The target is a DUF2017 domain-containing protein from Agrococcus, or possibly one domain of it. Its binding site is formed mainly by helices, along with neighboring loops, and faces an 86-residue minibinder. All structures and binding outcomes here are computed, not measured.

Target sequence: MKAWRRDGDGAACAMLPEEADMLANLGRQVLGLHRAVIDHRAAADDPVMGRLYPSAYAADEDAAEFRRLASSDIAADRIRTMARMVADLESALPAEGDEADDAELLIAVDAEGADAWLRSLGEVRLVLHVRTGQDRAELTPGVTDEDIAQLRDVVDWLGFAQGTLLEALE

Starting binder, the first running best: GRKITLFLILFPNSDAPILILRFEFDDDDDDEASLLAKAERVKDELEEALAEYNNVEWEVELSVRGNRVKITVTNGDNEEKIRLSR

Co-folded model of the target and the binder:
Amino acid sequence: MKAWRRDGDGAACAMLPEEADMLANLGRQVLGLHRAVIDHRAAADDPVMGRLYPSAYAADEDAAEFRRLASSDIAADRIRTMARMVADLESALPAEGDEADDAELLIAVDAEGADAWLRSLGEVRLVLHVRTGQDRAELTPGVTDEDIAQLRDVVDWLGFAQGTLLEALE
Amino acid sequence: GRKITLFLILFPNSDAPILILRFEFDDDDDDEASLLAKAERVKDELEEALAEYNNVEWEVELSVRGNRVKITVTNGDNEEKIRLSR
């Protein structure tokens, strides 16, 4: 992707279709994690839950279960925020049935969109960062050192997207 | 001949918090039959990998239009869209 630049009260960037697809898919996967919290299906021992919901999923705290029941409002807000970034990406991608090419996508967001993107990029980056630090026994069978290195490259890319967006708004 | 790598990241469930699949294709294959064969390979490997995570039913759907193939992988609230083109 090309770095974000200021565009009025918001920002704009250029992104390859495959980068936009990857980010939209990661956003949808993180939405699934928040939906699991709302539905009370989240794994309490998943280290990602302790990072996303530190008051509700802190290890070894008896009151944490009660706070998990109260986390539905936080999860609903995070879903709305992430859904904004996913919708922006889907709007920039070619519509179903249109011819695809390799041209860069132009993405522009207003001030509210930029805030939603900053928070959403941070959440995706946090989730992937936690996964790269987990023991291989906790991940899928056959995960290699090369797979983990590539996940770290994606985390670095997310950091670039987040950092250049923050800088463009300053 | 240039090679293109497709790298897929999914969060299948809490017992397998991340699934990584890697595909390598030659960039020179530009006819519809070769694109469809790539898409069917991706679909078959996804179905095989996801069969181990059956606490939620996964659906894999292939959609072909012109020079594009889309593979959609869903489990109710989760969705992955994979777009292949020439």

The first trial is L19I, on the binder's second strand, where Leu19 rests against the target's Thr140. Binding-wise, the variant is predicted to be badly impaired, with no reliable pose. Isoleucine is the same size as leucine but branches closer to the backbone, so shape may matter here.

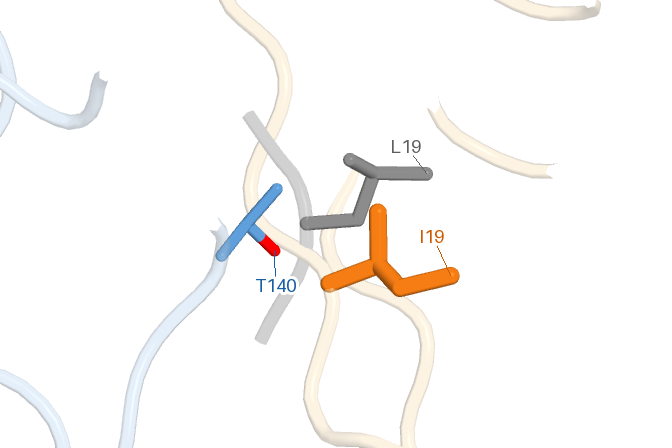
The L19I swap beside target Thr140, with the old side chain gray, the new one orange and target residues blue. Only one of the repeated predictions is pictured each time, with dashes for its possible hydrogen bonds; a bond that most other predictions lack is treated as absent in the text.

Next comes F7Y+L19I+Y53H. Phe7, on the first strand, lies against target Gln150 and Leu151, Leu19 meets Thr140, and helical Tyr53 grazes Thr140 and Pro141. In this model, the swaps appear to leave the binder far worse at binding, again without a trustworthy pose. L19I did that alone, so we learn little about its companions.

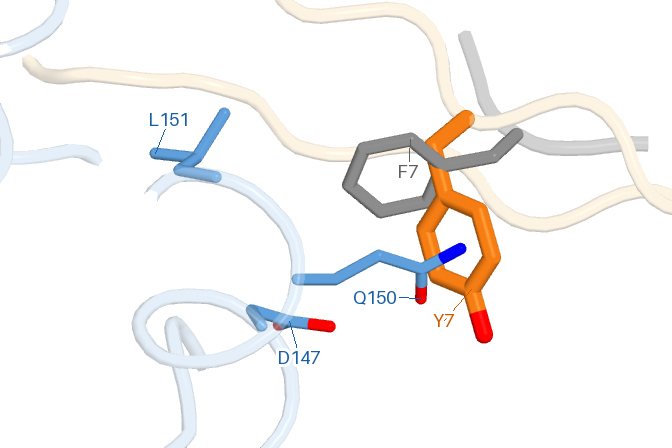
F7Y laid onto the earlier design's pose, with target Asp147, Gln150 and Leu151.

In L19F+K70R+E79Q, Leu19 again starts beside target Thr140, while Lys70 on the fourth strand forms a salt bridge with Glu96 and Glu79 on the fifth leans on Arg28. The variant's predicted grip is much looser than before, and its placement is uncertain. Position 19 is a suspect, though the swaps cannot be separated.

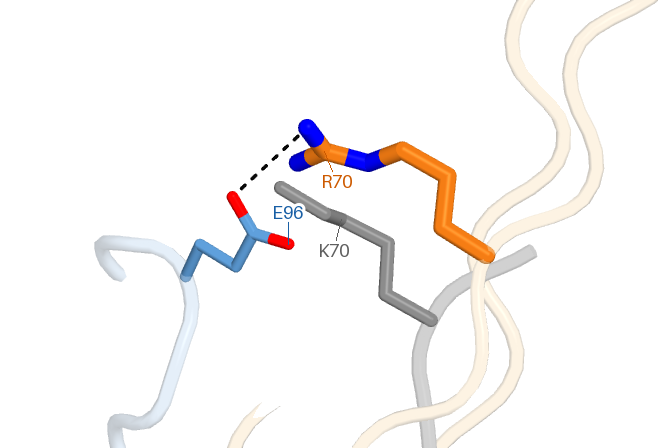
The K70R swap beside target Glu96.

The following trial is F7Y+V56D+N78I. Phe7 contacts target Gln150 and Leu151. Of the two loop residues, Val56 has no lasting target contact and Asn78 brushes Arg28, Gln29 and Gly32. Predicted binding is greatly improved, making this the running best.

The pose shifts. Tyr7 sits against target Met22 and Val154 and hydrogen-bonds to Asp153, Ile78 meets Arg28 and Gly32, and Asp56 makes no steady contact. Binder Arg2 also gains a salt bridge to target Glu18. Tyrosine plausibly suits a spot where greasy side chains border an acid, but no swap can take sole credit.

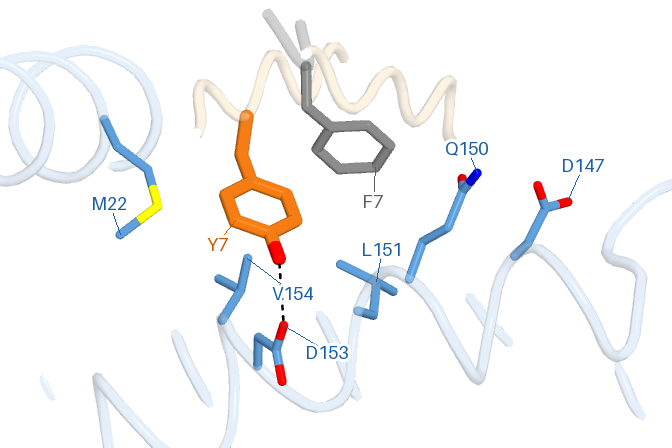
F7Y among target Met22, Gln150, Leu151, Asp153 and Val154.

With N67T+E80L, the changes fall on loop residue Asn67, which hydrogen-bonds to the backbone of target Ala100, and fifth-strand Glu80, which touches Asn25, pairs with Arg28 and hydrogen-bonds to Gln29. The model has this variant binding better, and it becomes the running best.

Thr67 only skims target Glu99, while Leu80 lies against Asn25 and Gln29, and binder Ile78 now reaches Gln29 too. Polar bonds are lost, yet the prediction improves. Perhaps leucine covers this helix surface without the cost of pulling a charge out of water, though either swap could be responsible.

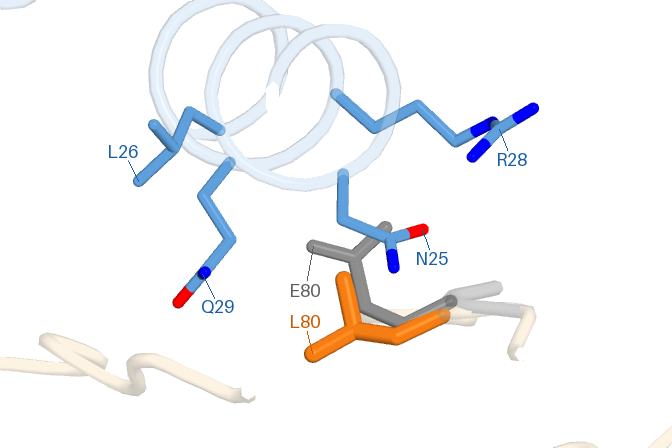
E80L with target Asn25, Leu26, Arg28 and Gln29.

R2K+I18K alters two binder loops, where Arg2 pairs with target Asp102 and Ile18 touches Thr132. The expected grip is far looser, and no dependable pose emerges. Lysine keeps the charge at position 2 but adds one at position 18, which seems the more disruptive change.

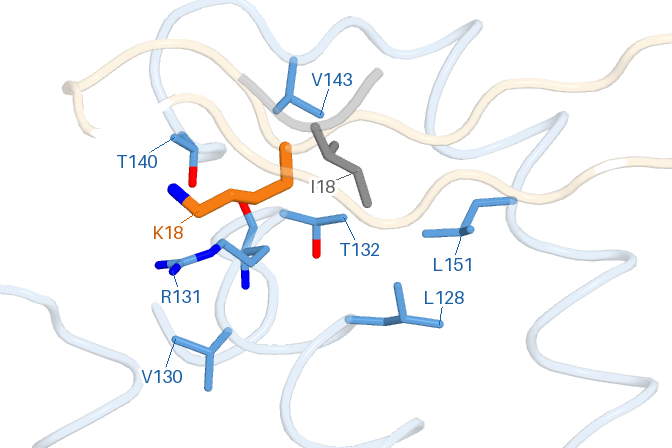
I18K laid onto the earlier design's pose, near target Leu128, Arg131, Thr132 and Thr140.

A16F changes a loop alanine that has no steady contact with the target. Binding-wise, the modelled variant is improved, and it takes over as the running best.

Phe16 makes no steady contact either. Nearby, however, binder Phe11 regains contact with target Leu33 and adds a backbone hydrogen bond to Arg131, while Tyr7 picks up Gln150. The effect looks indirect, with the ring possibly bracing the loop that carries Phe11.

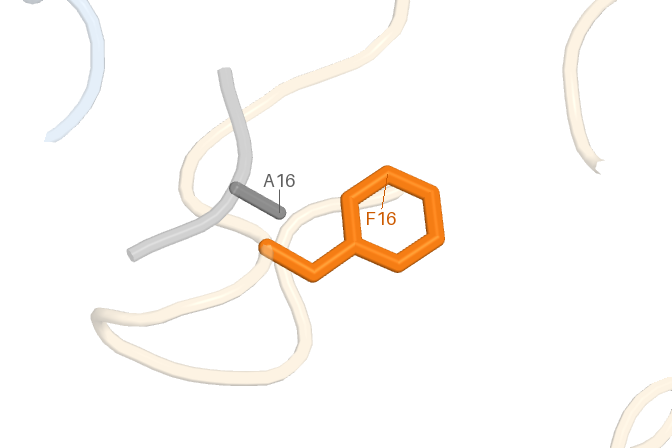
The A16F swap, with no target residue close enough to draw.

T67R revisits the loop where Thr67 grazes target Glu99 and Ala100. In this model, it leaves the binder about as good at binding as before, so the running best stands. Arg67 finds no lasting partner despite the acidic loop nearby, which suggests this position contributes little directly.

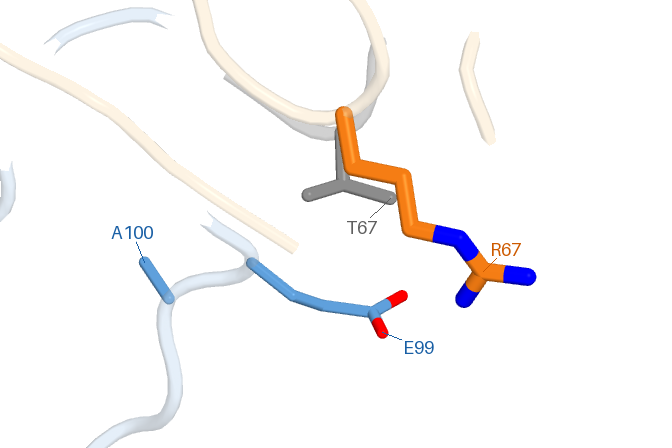
T67R near target Glu99 and Ala100.

Next is F11N+R22K. Loop residue Phe11 nestles among target Leu26, Val30, Leu33, Val127 and Leu128, and its backbone hydrogen-bonds to Gln29 and Arg131. Arg22, on the second strand, rests on Gln150. The variant's computed grip is much looser.

The pose moves, and Asn11 holds on to nothing, although Lys22 forms a salt bridge with target Asp147. Losing a large ring from a hydrophobic pocket is the likeliest cause, though F11N is not tested alone.

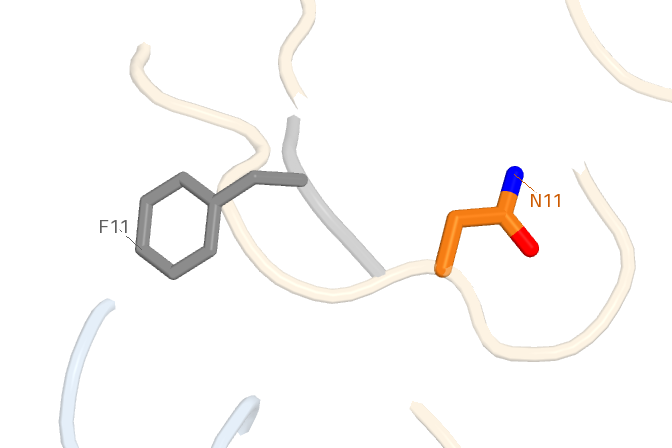
F11N with the old binder laid onto the new pose and no target residue close enough to draw.

In N13S+R22F+E32D, loop residue Asn13 starts out brushing target Asp46 and Arg131, Arg22 touches Gln150, and helical Glu32 has no steady contact. Predicted binding is severely impaired.

Ser13 skims target Ala43, Phe22 lies on Asp147 and Gln150, and Asp32 stays clear. As the pose shifts, binder Tyr7 loses its bond to Asp153 and Arg2 its bridge to Glu18. A greasy ring may suit this polar patch poorly, but the blame could be shared.

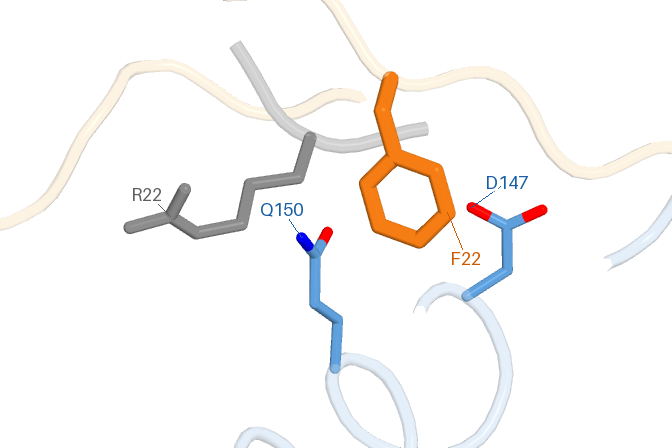
R22F beside target Asp147 and Gln150.

F23Y adds a hydroxyl to a second-strand ring with no stable target contact. The model makes this binder far worse at binding. Tyr23 also stays off the target, while binder Arg2 loses its bridge to target Glu18 and Glu79 its backbone bond to Arg28. Direct contacts do not explain this, but the hydroxyl may disturb the binder's own core.

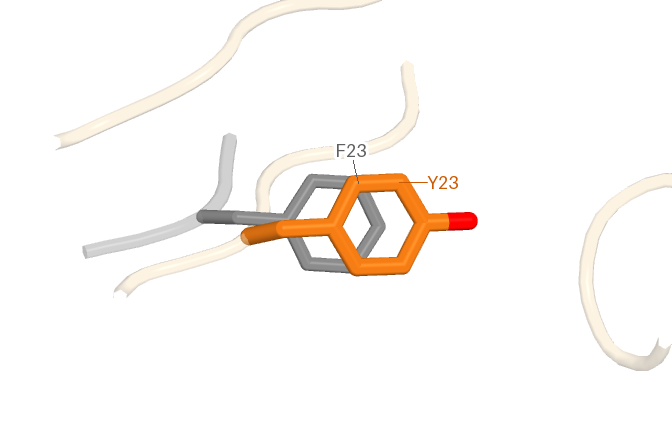
The F23Y swap, with no target residue within drawing range.

The next trial is N13K+R68Y+D77Y. Asn13 brushes target Asp46 and Arg131, fourth-strand Arg68 hydrogen-bonds to the backbone of Pro94, Ala95 and Asp98, and loop residue Asp77 pairs with Arg41. The predicted grip is far looser than before.

In a shifted pose, Tyr77 spreads over target Gly32, Arg35 and Asp39 and hydrogen-bonds to Arg41. But Lys13 brings a positive charge near that same arginine, and Tyr68 only grazes Ala95 and Glu96. The new packing probably cannot repay the repulsion and lost polar bonds.

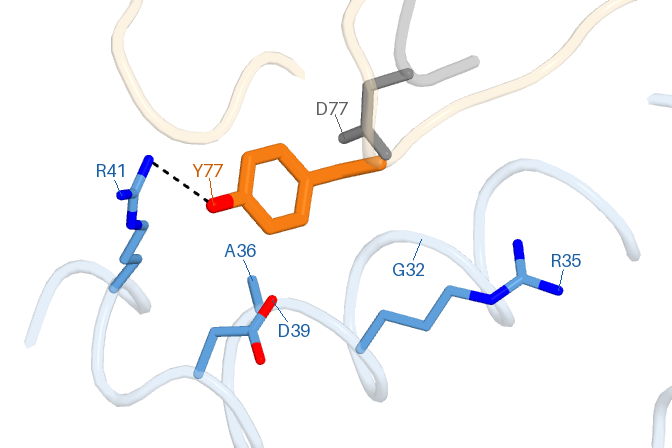
D77Y with target Gly32, Arg35, Ala36, Asp39 and Arg41.

R2Y+R22Q+R83Y replaces three arginines. Arg2 pairs with target Glu18 and Asp102, Arg22 touches Gln150, and fifth-strand Arg83 pairs with Asp21 and Glu90, though it also lies near Arg28. Binding-wise, the variant is expected to be impaired.

The pose changes, with Tyr2 off the target, Gln22 hydrogen-bonding to target Gln150 and Tyr83 just brushing Glu96. Removing positive charge from an acidic surface is a plausible cause.

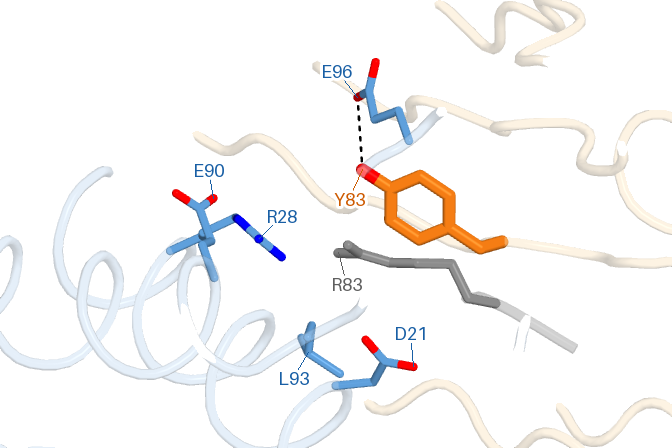
R83Y near target Asp21, Arg28, Glu90 and Glu96.

I9L changes a first-strand residue that sits against target Leu26 and Val154 and hydrogen-bonds through its backbone to Gln29. In this model, it leaves the binder much worse at binding.

Leu9 keeps the backbone bond but meets target Leu128 and Leu151 instead. The pose shifts, and binder Arg2 loses both salt bridges. Isoleucine's branching, which also favors strands, may help set how the binder sits.

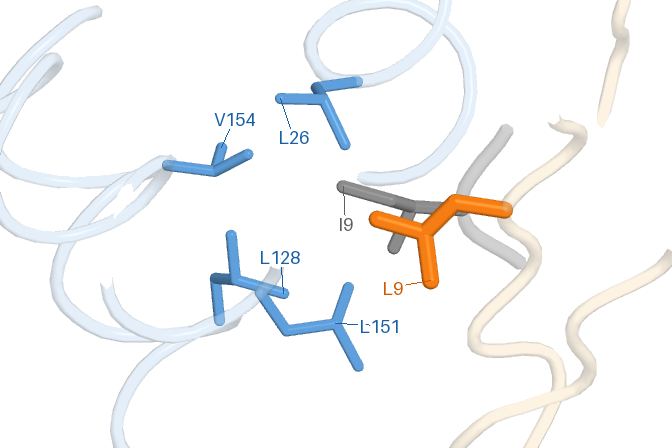
I9L among target Leu26, Leu128, Leu151 and Val154.

In I18D+L80R+K81Q, Ile18 starts against target Arg131 and Thr132, Leu80 against Asn25 and Gln29, and fifth-strand Lys81 with a backbone hydrogen bond to Asn25. The computed grip is much looser, with no credible pose. Two hydrophobic contact residues become charged, and Arg80 could be repelled by target Arg28, but the individual effects are unknown.

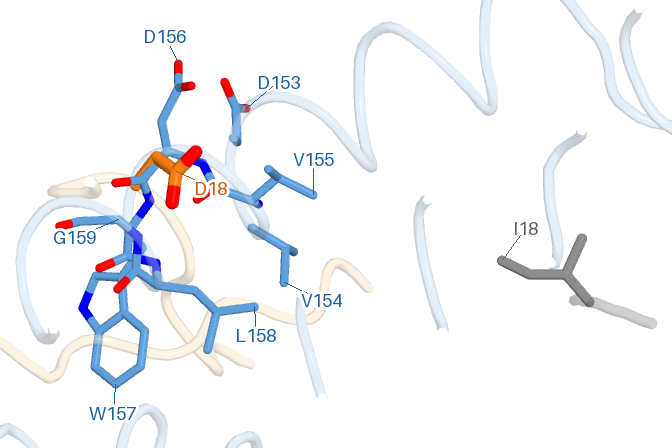
I18D laid onto the earlier design's pose, with target Asp153 through Gly159.

The best design overall carries F7Y+A16F+V56D+N67T+N78I+E80L. It is predicted to bind far better than the start, with a confidently modelled interface.

Final binder: GRKITLYLILFPNSDFPILILRFEFDDDDDDEASLLAKAERVKDELEEALAEYNNDEWEVELSVRGTRVKITVTNGDIELKIRLSR

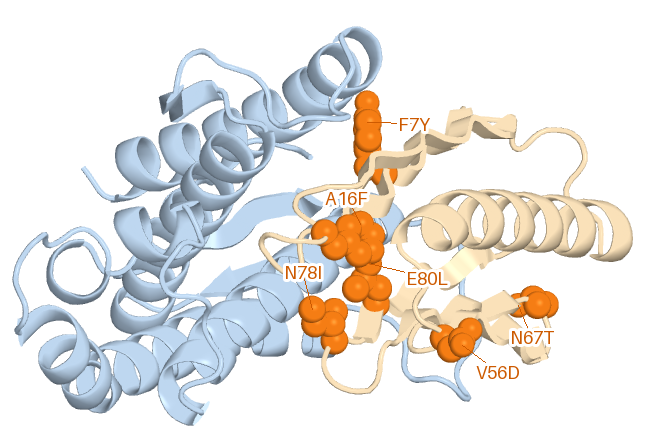
The final complex, with the target pale blue, the binder pale orange and the side chains changed from the start as orange spheres.

For this target, the predictions favor a hydrophobic center. Binder Phe11 fills the pocket around target Leu26, Val30, Leu33, Val127 and Leu128, with Ile9 beside it and Tyr7 offering both a ring and a hydrogen bond to Asp153. Nonpolar side chains at binder positions 18, 20, 78 and 80 extend the contact, and Phe16 appears to help indirectly.

Around that center, the favored design matches the target's charges. Binder Arg2 meets Glu18 and Asp102, Arg83 meets Asp21 and Glu90, Arg65 and Lys70 meet Glu96, and Asp77 meets Arg41. Binder Arg68 holds the backbone of the target's acidic loop.

The predictions argue against even the conservative swaps I9L, L19I and F23Y, each costly on its own. Less certainly, because these changes came in groups, they disfavor a small polar residue at binder position 11, a charge at 18, and replacing the arginines at 2, 22, 68 and 83.